# Mutating an antibody Fv against a Pichiaceae ADF-H domain protein

The target was an ADF-H domain-containing protein from Pichiaceae, possibly just one domain of it: MEAQIYNIDSNTYEIKFEESEYPIDSINSLIEELPDNSPRFIILSYPFESKDGRKVNPLIFIYWRPSTSKQDNKMLFAGCLDLFKDQVSASKFIEIVDEEEFEDLVDQIMQ

The starting Fv was: VH: EVQLQQSGAELVRPGALVKLSCKASGFTFTKYAVHWVKQRPEQGLEWIGWILPGIGSSIYDPRFRGKASITADTSSNTAYLQLSSLTSEDAAVYYCATQVLEDDDIYFYWGQGTTLTVSA VL: DIQMTQSPSSLFASLGGKVTITCKASQDIYNDLAWFQHKPGKGPRLLIHYASTLEPGIPSRFSGSGSGRDYSFSISNLEPEDIATYYCLQMEILYTFGGGTKLEIK

A model of the two together, with the target as the first chain:
């Protein structure tokens, strides 16, 4: 799997790729890269084999929106959400508001 | 000083279209959302939606999709609420507001309101 | 969508008394709740944000509390200027007003 994390520049309103020091190759490494008090847009590539033996690699848009985020950041990301969705042809959209919700993420992807 | 100056009262016919304006001053217009709120005496306050003028992106309550259109003109620091296919249920006072956020402090500034009357 | 249930819809109270107004959200809103005062002919006035933080210039006789889904707003030592309609506003997912509480003072 691969993940890319995007932030928004509060001065220019540009959606920008946020580089990580290491590749994000697991759900746990993704969680470790996420801030606990600020939203992020996440594009996840998650290859798996379906029950009928087909190899699939869906593109998942994850909206990380922790409830502890400051209001200006929540509004900024909410205002850009549809613009980002239009730019990304993801097969699924999943909103996550705390780290415990990642426990169900793989099941949601494979459904 | 933060000020929101709204356009004057409107009297319109059913089925018509109206565009209400909200001119902002005293803050960076492109930095903060401008909200629109509907007020009817028996229904209280209803949030319509908001716009981030720096992006031009608008967010709506589902009840107002297809009824309301929120836009902004950053060259004139003016936000607009357009209402279409007017009925008697659209007769209300409409407020614009801005939510100014500094650190953890929240400030709401409101326009004076615009009365919309829909006559048969 | 988050629904906000505000109670009561109206109140009668005496000068110098205390009133309490409640709002219940349909889900957790993590203290993203504000309280507004609305008087005829004026725009609403923010009194409290983040459930309990009093706005600058608002008298300390106004207070807010709560967490999760359940929030309360109180006015003590009621004065004639407190005659107004009061609203809660949740700001966690979109924005939703409570139904309002009309306060009248004898």
């Amino acid at each position: 799997m691969e993940a890319q994390i995007y932030n928004i520049d509060s001065n220019t309103y540009e959606i920008k790729f946020e580089e990580s020091e290491y590749p994000i190759d697991s759900i746990n490494s993704l969680i470790e890269e996420l801030p606990d008090n600020s939203p992020r847009f996440i594009i996840l590539s998650y290859p798996f084999e379906s029950k009928d033996g087909r190899k699939v690699n869906p593109l998942i848009f994850i909206y990380w929106r922790p409830s502890t985020s400051k209001q200006d950041n929540k509004m900024l990301f909410a205002g850009c959400l549809d613009l980002f969705k239009d730019q990304v042809s993801a097969s699924k959209f999943i909103e996550i508001v705390d780290e415990e919700e990642f426990e169900d993420l793989v099941d949601q992807i494979m459904q | 000083e933060v000020q929101l100056q709204q356009s004057g009262a409107e009297l319109v016919r059913p089925g018509a279209l109206v565009k209400l304006s909200c001119k902002a001053s005293g803050f960076t217009f492109t930095k903060y959302a401008v909200h629109w709120v509907k007020q009817r005496p028996e229904q209280g306050l209803e949030w319509i939606g908001w716009i981030l003028p720096g992006i031009g992106s608008s967010i709506y309550d589902p009840r107002f999709r297809g009824k309301a259109s929120i836009t902004a003109d950053t060259s004139s620091n003016t936000a607009y609420l357009q209402l279409s296919s007017l009925t008697s249920e659209d007769a209300a006072v409409y407020y614009c507001a801005t939510q100014v956020l500094e650190d953890d402090d929240i400030y709401f500034y409101w326009g004076q309101g615009t009365t919309l009357t829909v006559s048969a | 969508d988050i629904q906000m249930t505000q109670s009561p819809s109206s109140l009668f109270a005496s000068l110098g008394g205390k009133v309490t107004i409640t709002c219940k959200a349909s889900q957790d809103i993590y203290n993203d709740l504000a309280w507004f005062q609305h008087k005829p002919g004026k725009g609403p006035r923010l009194l409290i944000h983040y459930a309990s933080t009093l706005e600058p210039g608002i008298p300390s006789r106004f207070s807010g509390s709560g967490s999760g889904r359940d929030y309360s707003f109180s006015i003590s030592n009621l004065e004639p200027e407190d005659i107004a309609t009061y609203y809660c506003l949740q700001m966690e997912i979109l924005y939703t007003f409570g139904g309002g509480t009309k306060l009248e003072i004898k």

The site centered on the target's helical residues Q71, D72, K74, M75, L76, A78, G79 and C80. Around them lay strand residue Y13 and loop residues including S10, N11, R65, S67 and K70. Antibody residues are marked heavy-chain or light-chain, and numbering runs sequentially along each chain. All structures and binding effects here were computed, not measured.

Each design was built on the baseline, meaning the best design up to that point, and compared with it.

## The basic patch and the helical face

The first design carried light-chain E92->D in CDR-L3, where the glutamate formed salt bridges with target R65 and K74. Compared with the baseline, it produced about equivalent predicted binding and was not kept. Aspartate made both bridges, so the shorter side chain apparently still brought its charge within reach.

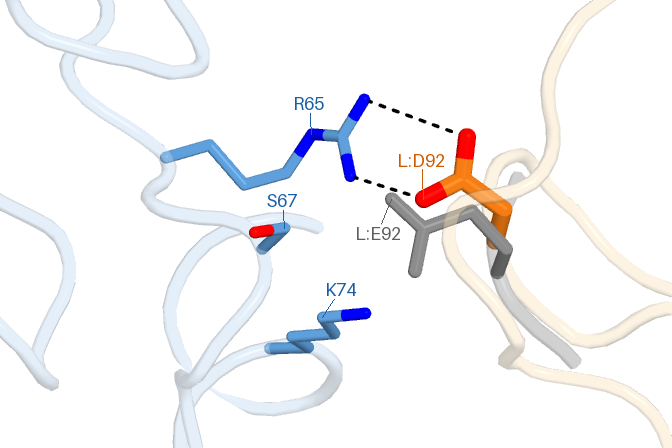
Light-chain E92->D is shown with the old side chain in gray, the new one in orange, and target R65, S67 and K74 in blue. The close-ups each come from a single predicted structure, whose polar contacts are dashed; the discussion ignores those that don't recur across predictions.

Heavy-chain W50->Q replaced a CDR-H2 tryptophan that lay against target M75, A78 and G79. The prediction was that this was probably a worse binder. The complex could not be modelled reliably, but a smaller, polar glutamine would plausibly cover that nonpolar surface less well than a broad indole ring.

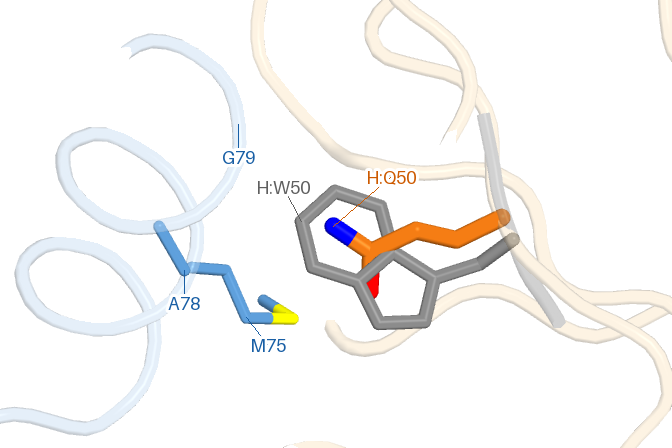
Heavy-chain W50->Q is shown with target M75, A78 and G79.

In the same loop, heavy-chain I55->Y changed a residue nestled against target Y13 and C80. Its computed effect on binding was unfavorable. Again no dependable structure emerged, so it is only a guess that the rigid ring was too large for the space.

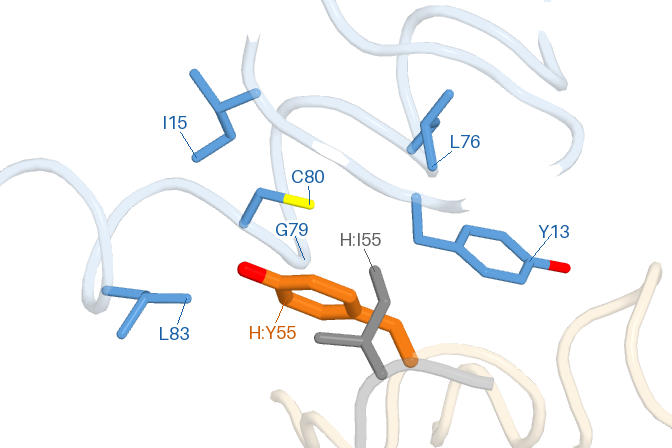
Heavy-chain I55->Y appears among target Y13, L76, G79 and C80.

## CDR-H1, CDR-L2 and CDR-H3

Heavy-chain T30->Y altered a CDR-H1 residue whose backbone hydrogen-bonded to target Y13. Modelled binding was about the same as the baseline's, and threonine stayed. The bond survived, as backbone bonds often do when a side chain changes. Heavy-chain K31 gained its own backbone bond to Y13, while heavy-chain S57 lost its packing against target G79, perhaps an even trade.

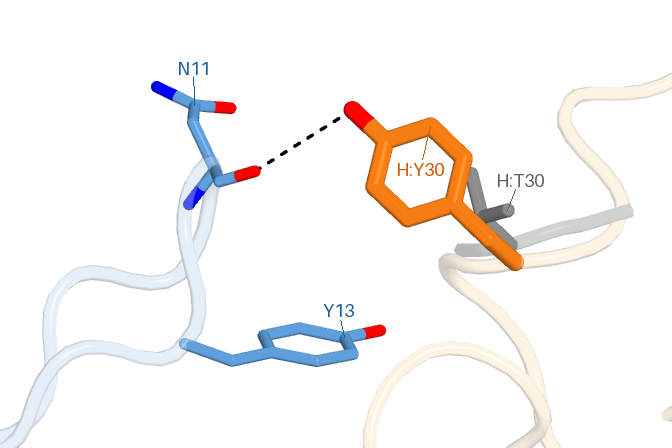
Heavy-chain T30->Y is drawn beside target N11 and Y13.

Light-chain E55->Q removed a charge from a CDR-L2 position with no consistent target contact. It was predicted to be a probably neutral change and was set aside. Glutamine did not engage the target either, which likely explains the indifference.

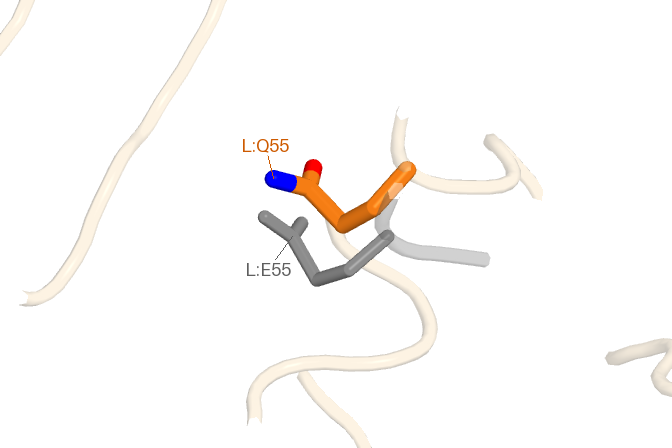
Light-chain E55->Q is shown with no target residue near enough to draw.

The next design paired heavy-chain T30->P with heavy-chain L101->N. The threonine made its backbone bond to target Y13, and the CDR-H3 leucine rested on target Q71 and D72. The predicted effect was favorable, and both mutations entered the baseline.

Proline preserved the backbone bond. Asparagine kept the leucine's packing and added a hydrogen bond to D72, while heavy-chain Q99 came to rest on target M75. An amide plausibly suited these polar neighbors better, but proline may also have stiffened CDR-H1, and neither mutation was tested alone.

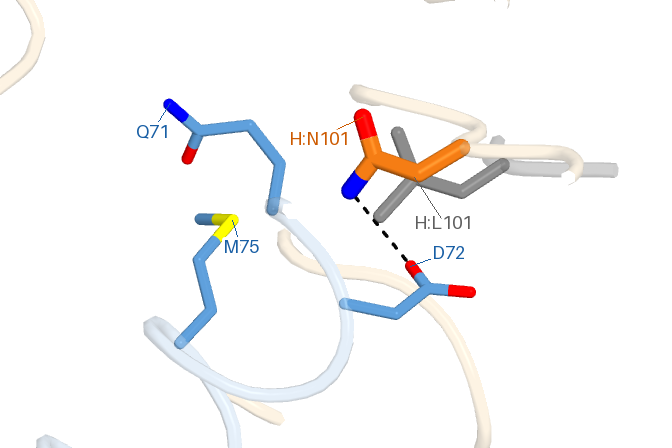
Heavy-chain L101->N is shown with target Q71, D72 and M75.

Heavy-chain D104->K reversed a charge in CDR-H3. The aspartate only grazed target K70 in this baseline, although the two had formed a salt bridge in the starting design. The mutation produced looser predicted binding. The new lysine found no stable partner, and it probably turned a modest attraction to K70 into repulsion.

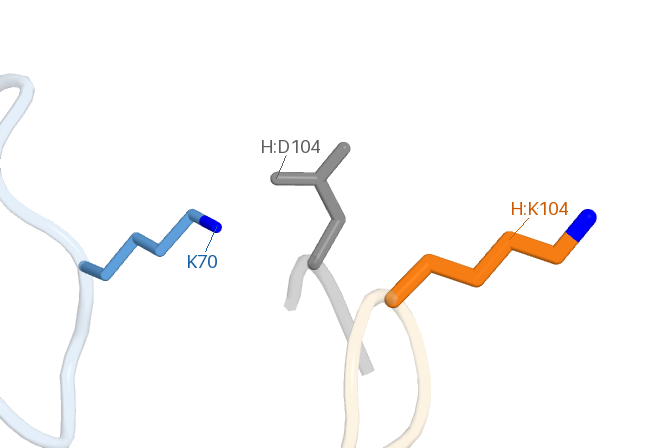
Heavy-chain D104->K appears with target K70.

## CDR-H2 and CDR-L3

Heavy-chain L52->W came together with light-chain M91->S. The leucine had brushed target M75 and L76, and the methionine had lightly touched target Q71 and K74. By the computation this was probably a worse binder, and neither mutation was retained.

Tryptophan hydrogen-bonded to target Y13 and packed against Y13, M75 and L76, while serine's contacts remained marginal. Heavy-chain I55 and I59 gained packing on target G79 and A78, respectively. However, heavy-chain A33 and Q99 lost M75, and heavy-chain W50 lost A78. Either this rearrangement or the loss of the methionine could have outweighed the gains.

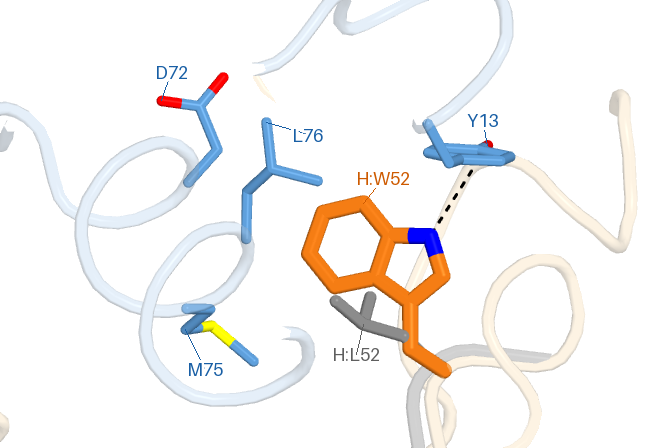
Heavy-chain L52->W is shown with target Y13, D72, M75 and L76.

Heavy-chain I55->L changed an isoleucine that, in this baseline, packed only against target Y13. Its modelled effect on binding was favorable, and it was carried forward. Leucine reached target G79 and C80 as well as Y13. The two side chains are the same size, so moving the branch one carbon outward probably improved the fit.

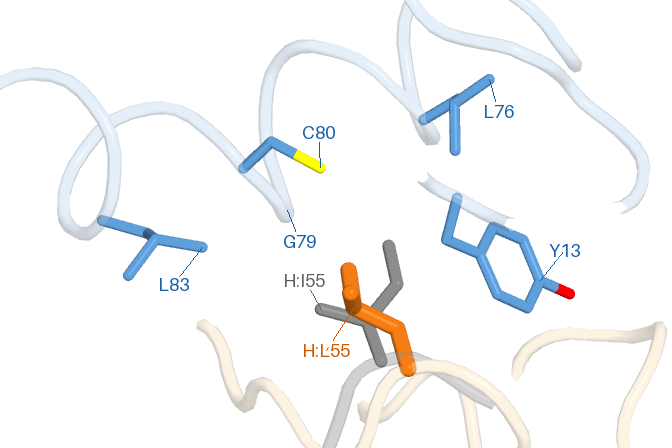
Heavy-chain I55->L is drawn among target Y13, L76, G79 and C80.

Another design combined heavy-chain S57->A with light-chain E92->R. The serine hydrogen-bonded to the backbone of target G79. The glutamate bridged to target R65 and K74 and also bonded to R65 through its own backbone. Against the baseline, the pair produced far looser predicted binding.

No trustworthy binding arrangement was found. Placing arginine beside two positive residues is an obvious suspect, but alanine also removed the serine's hydroxyl, and the two costs could not be separated.

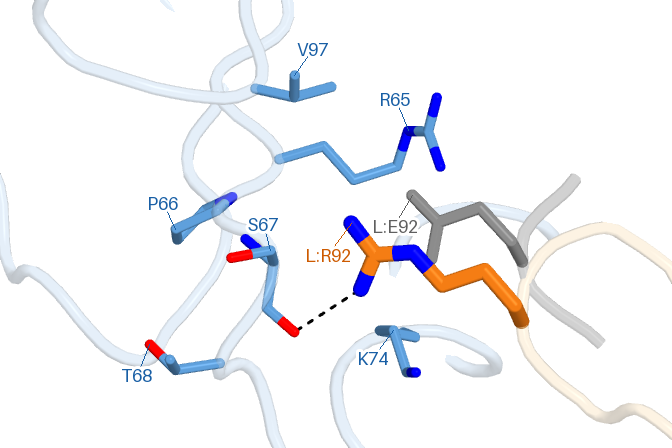
Light-chain E92->R appears with nearby target residues, including R65, S67 and K74.

## Around target Y13

Heavy-chain K31->M replaced a CDR-H1 lysine that made only glancing contact with target Y13. It was computed to be probably a worse binder. Methionine touched Y13 just as lightly, so the contacts did not explain the result, though a charged or hydrogen-bonding tip may matter here.

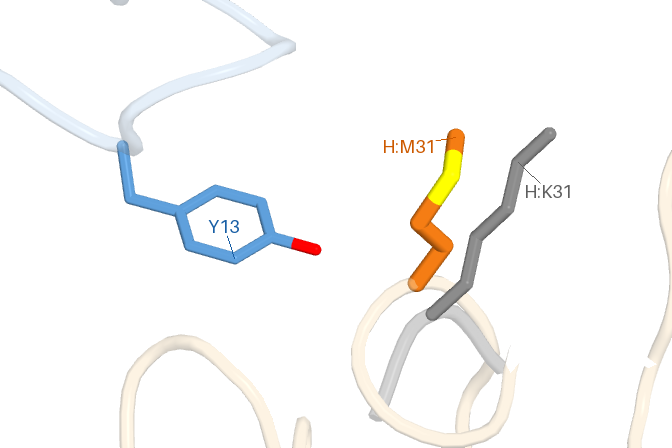
Heavy-chain K31->M is shown beside target Y13.

Heavy-chain L55->N put an amide where leucine lay against target Y13, G79 and C80. The predicted effect was strongly unfavorable. Asparagine held only Y13, and heavy-chain Q99 lost target M75, although heavy-chain I59 picked up target A78. Since asparagine roughly resembles leucine in shape, this spot seemed to need nonpolar character as well as fit.

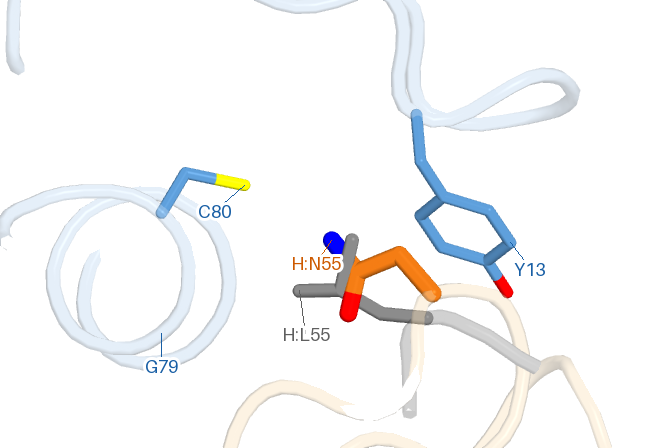
Heavy-chain L55->N is drawn with target Y13, G79 and C80.

Heavy-chain L55->I was then paired with light-chain Y95->I. The leucine covered target Y13, G79 and C80. The CDR-L3 tyrosine skimmed target Q71 and M75, having hydrogen-bonded to Q71 in the starting design. Together they produced much looser modelled binding than the baseline.

Heavy-chain I55 retained only Y13, and light-chain I95 made no lasting contact. Heavy-chain N101 lost its bond to target D72, while light-chain M91 gained packing on Q71. The earlier comparison with leucine suggested that the reversion cost something, but the tyrosine's share remained unknown.

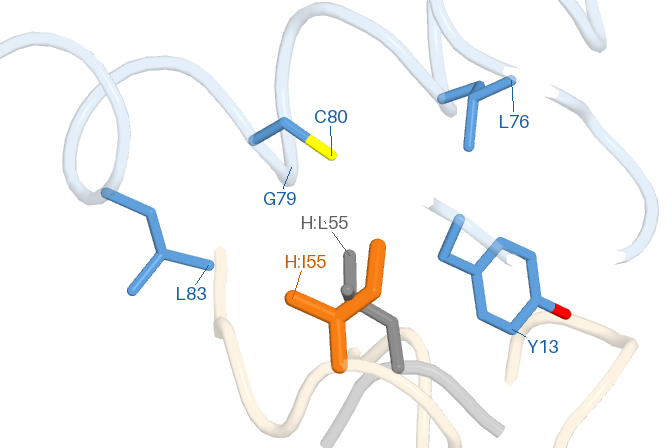
Heavy-chain L55->I appears among target Y13, L76, G79 and C80.

Heavy-chain K31->R and heavy-chain L52->W changed two residues with only faint contacts, the lysine to target Y13 and the leucine to target M75 and L76. The prediction was that this was probably a better binder, and it became the baseline.

Arginine hydrogen-bonded to Y13 and to the backbone of target S10, as its long reach and guanidinium group allow. Tryptophan again bonded to Y13 and packed against Y13, M75 and L76, this time with no losses elsewhere. Both may have helped. Its partner mutation and background differed from the earlier attempt, so tryptophan's own effect was never isolated.

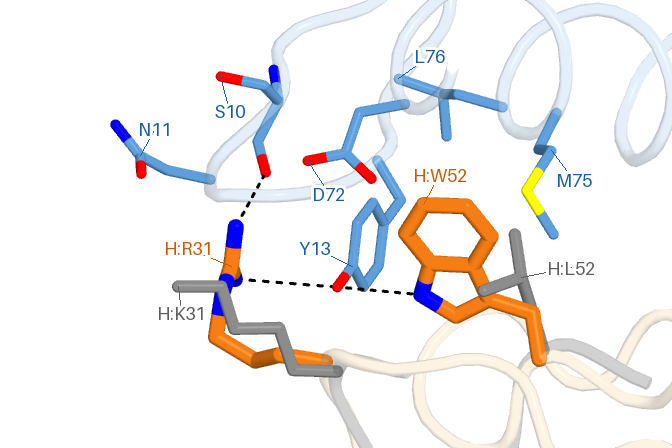
Heavy-chain K31->R and L52->W are shown with target S10, N11, Y13, D72, M75 and L76.

## CDR-H1 and the basic patch

Heavy-chain Y32->H was combined with light-chain E92->D. The tyrosine had no regular target contact, and the glutamate formed salt bridges with target R65 and K74. The computed effect on binding was favorable, and both were kept.

Histidine also made no consistent contact. Aspartate maintained both bridges and made a backbone hydrogen bond to R65, as glutamate had in an earlier baseline. Light-chain M91 and I93 gained packing on target Q71 and R65, respectively, so CDR-L3 may have settled closer. Yet E92->D alone had been neutral in the starting design, which suggests that histidine or the intervening mutations played a part.

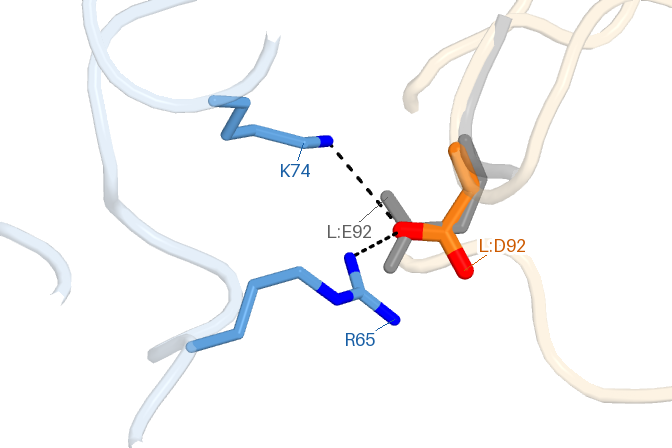
Light-chain E92->D is drawn with target R65 and K74.

## The whole interface

That design was the best overall and was predicted to bind far better than the start. It carried heavy-chain T30->P, K31->R, Y32->H, L52->W, I55->L and L101->N, plus light-chain E92->D.

Its sequence was: VH: EVQLQQSGAELVRPGALVKLSCKASGFTFPRHAVHWVKQRPEQGLEWIGWIWPGLGSSIYDPRFRGKASITADTSSNTAYLQLSSLTSEDAAVYYCATQVNEDDDIYFYWGQGTTLTVSA VL: DIQMTQSPSSLFASLGGKVTITCKASQDIYNDLAWFQHKPGKGPRLLIHYASTLEPGIPSRFSGSGSGRDYSFSISNLEPEDIATYYCLQMDILYTFGGGTKLEIK

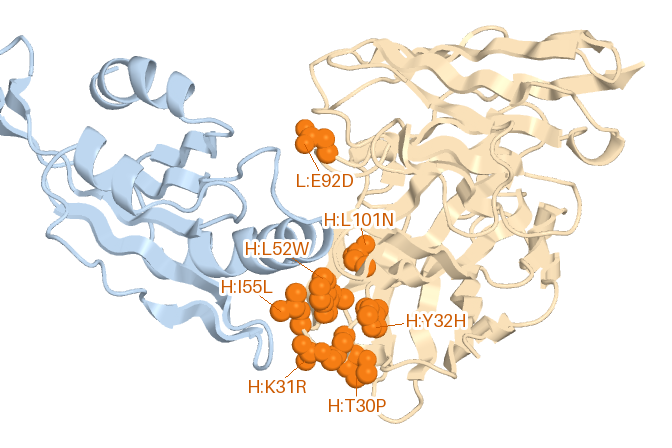
The whole final complex is shown with the target in pale blue, the binder in pale orange, and side chains that differ from the start as orange spheres.

The predictions favored nonpolar cover over target Y13 and the helical face from M75 to C80. Heavy-chain W50 and L55 had the clearest support, with heavy-chain W52 packing alongside them and heavy-chain S57 bonding to the target backbone.

Around that core, they favored polar partners: heavy-chain R31 for the backbone of target S10 and N11, heavy-chain N101 for target D72, and light-chain Y95 for target Q71, although these were only tested in paired mutations. Acids faced the target's basic residues, with heavy-chain D104 at K70, light-chain D32 at K74, and either aspartate or glutamate at light-chain 92 for R65 and K74.

On the heavy chain, the predictions argued against glutamine at 50, tyrosine or asparagine at 55, methionine at 31 and lysine at 104. The pairings that put serine at light-chain 91, arginine at light-chain 92 or isoleucine at light-chain 95 were also ones to avoid.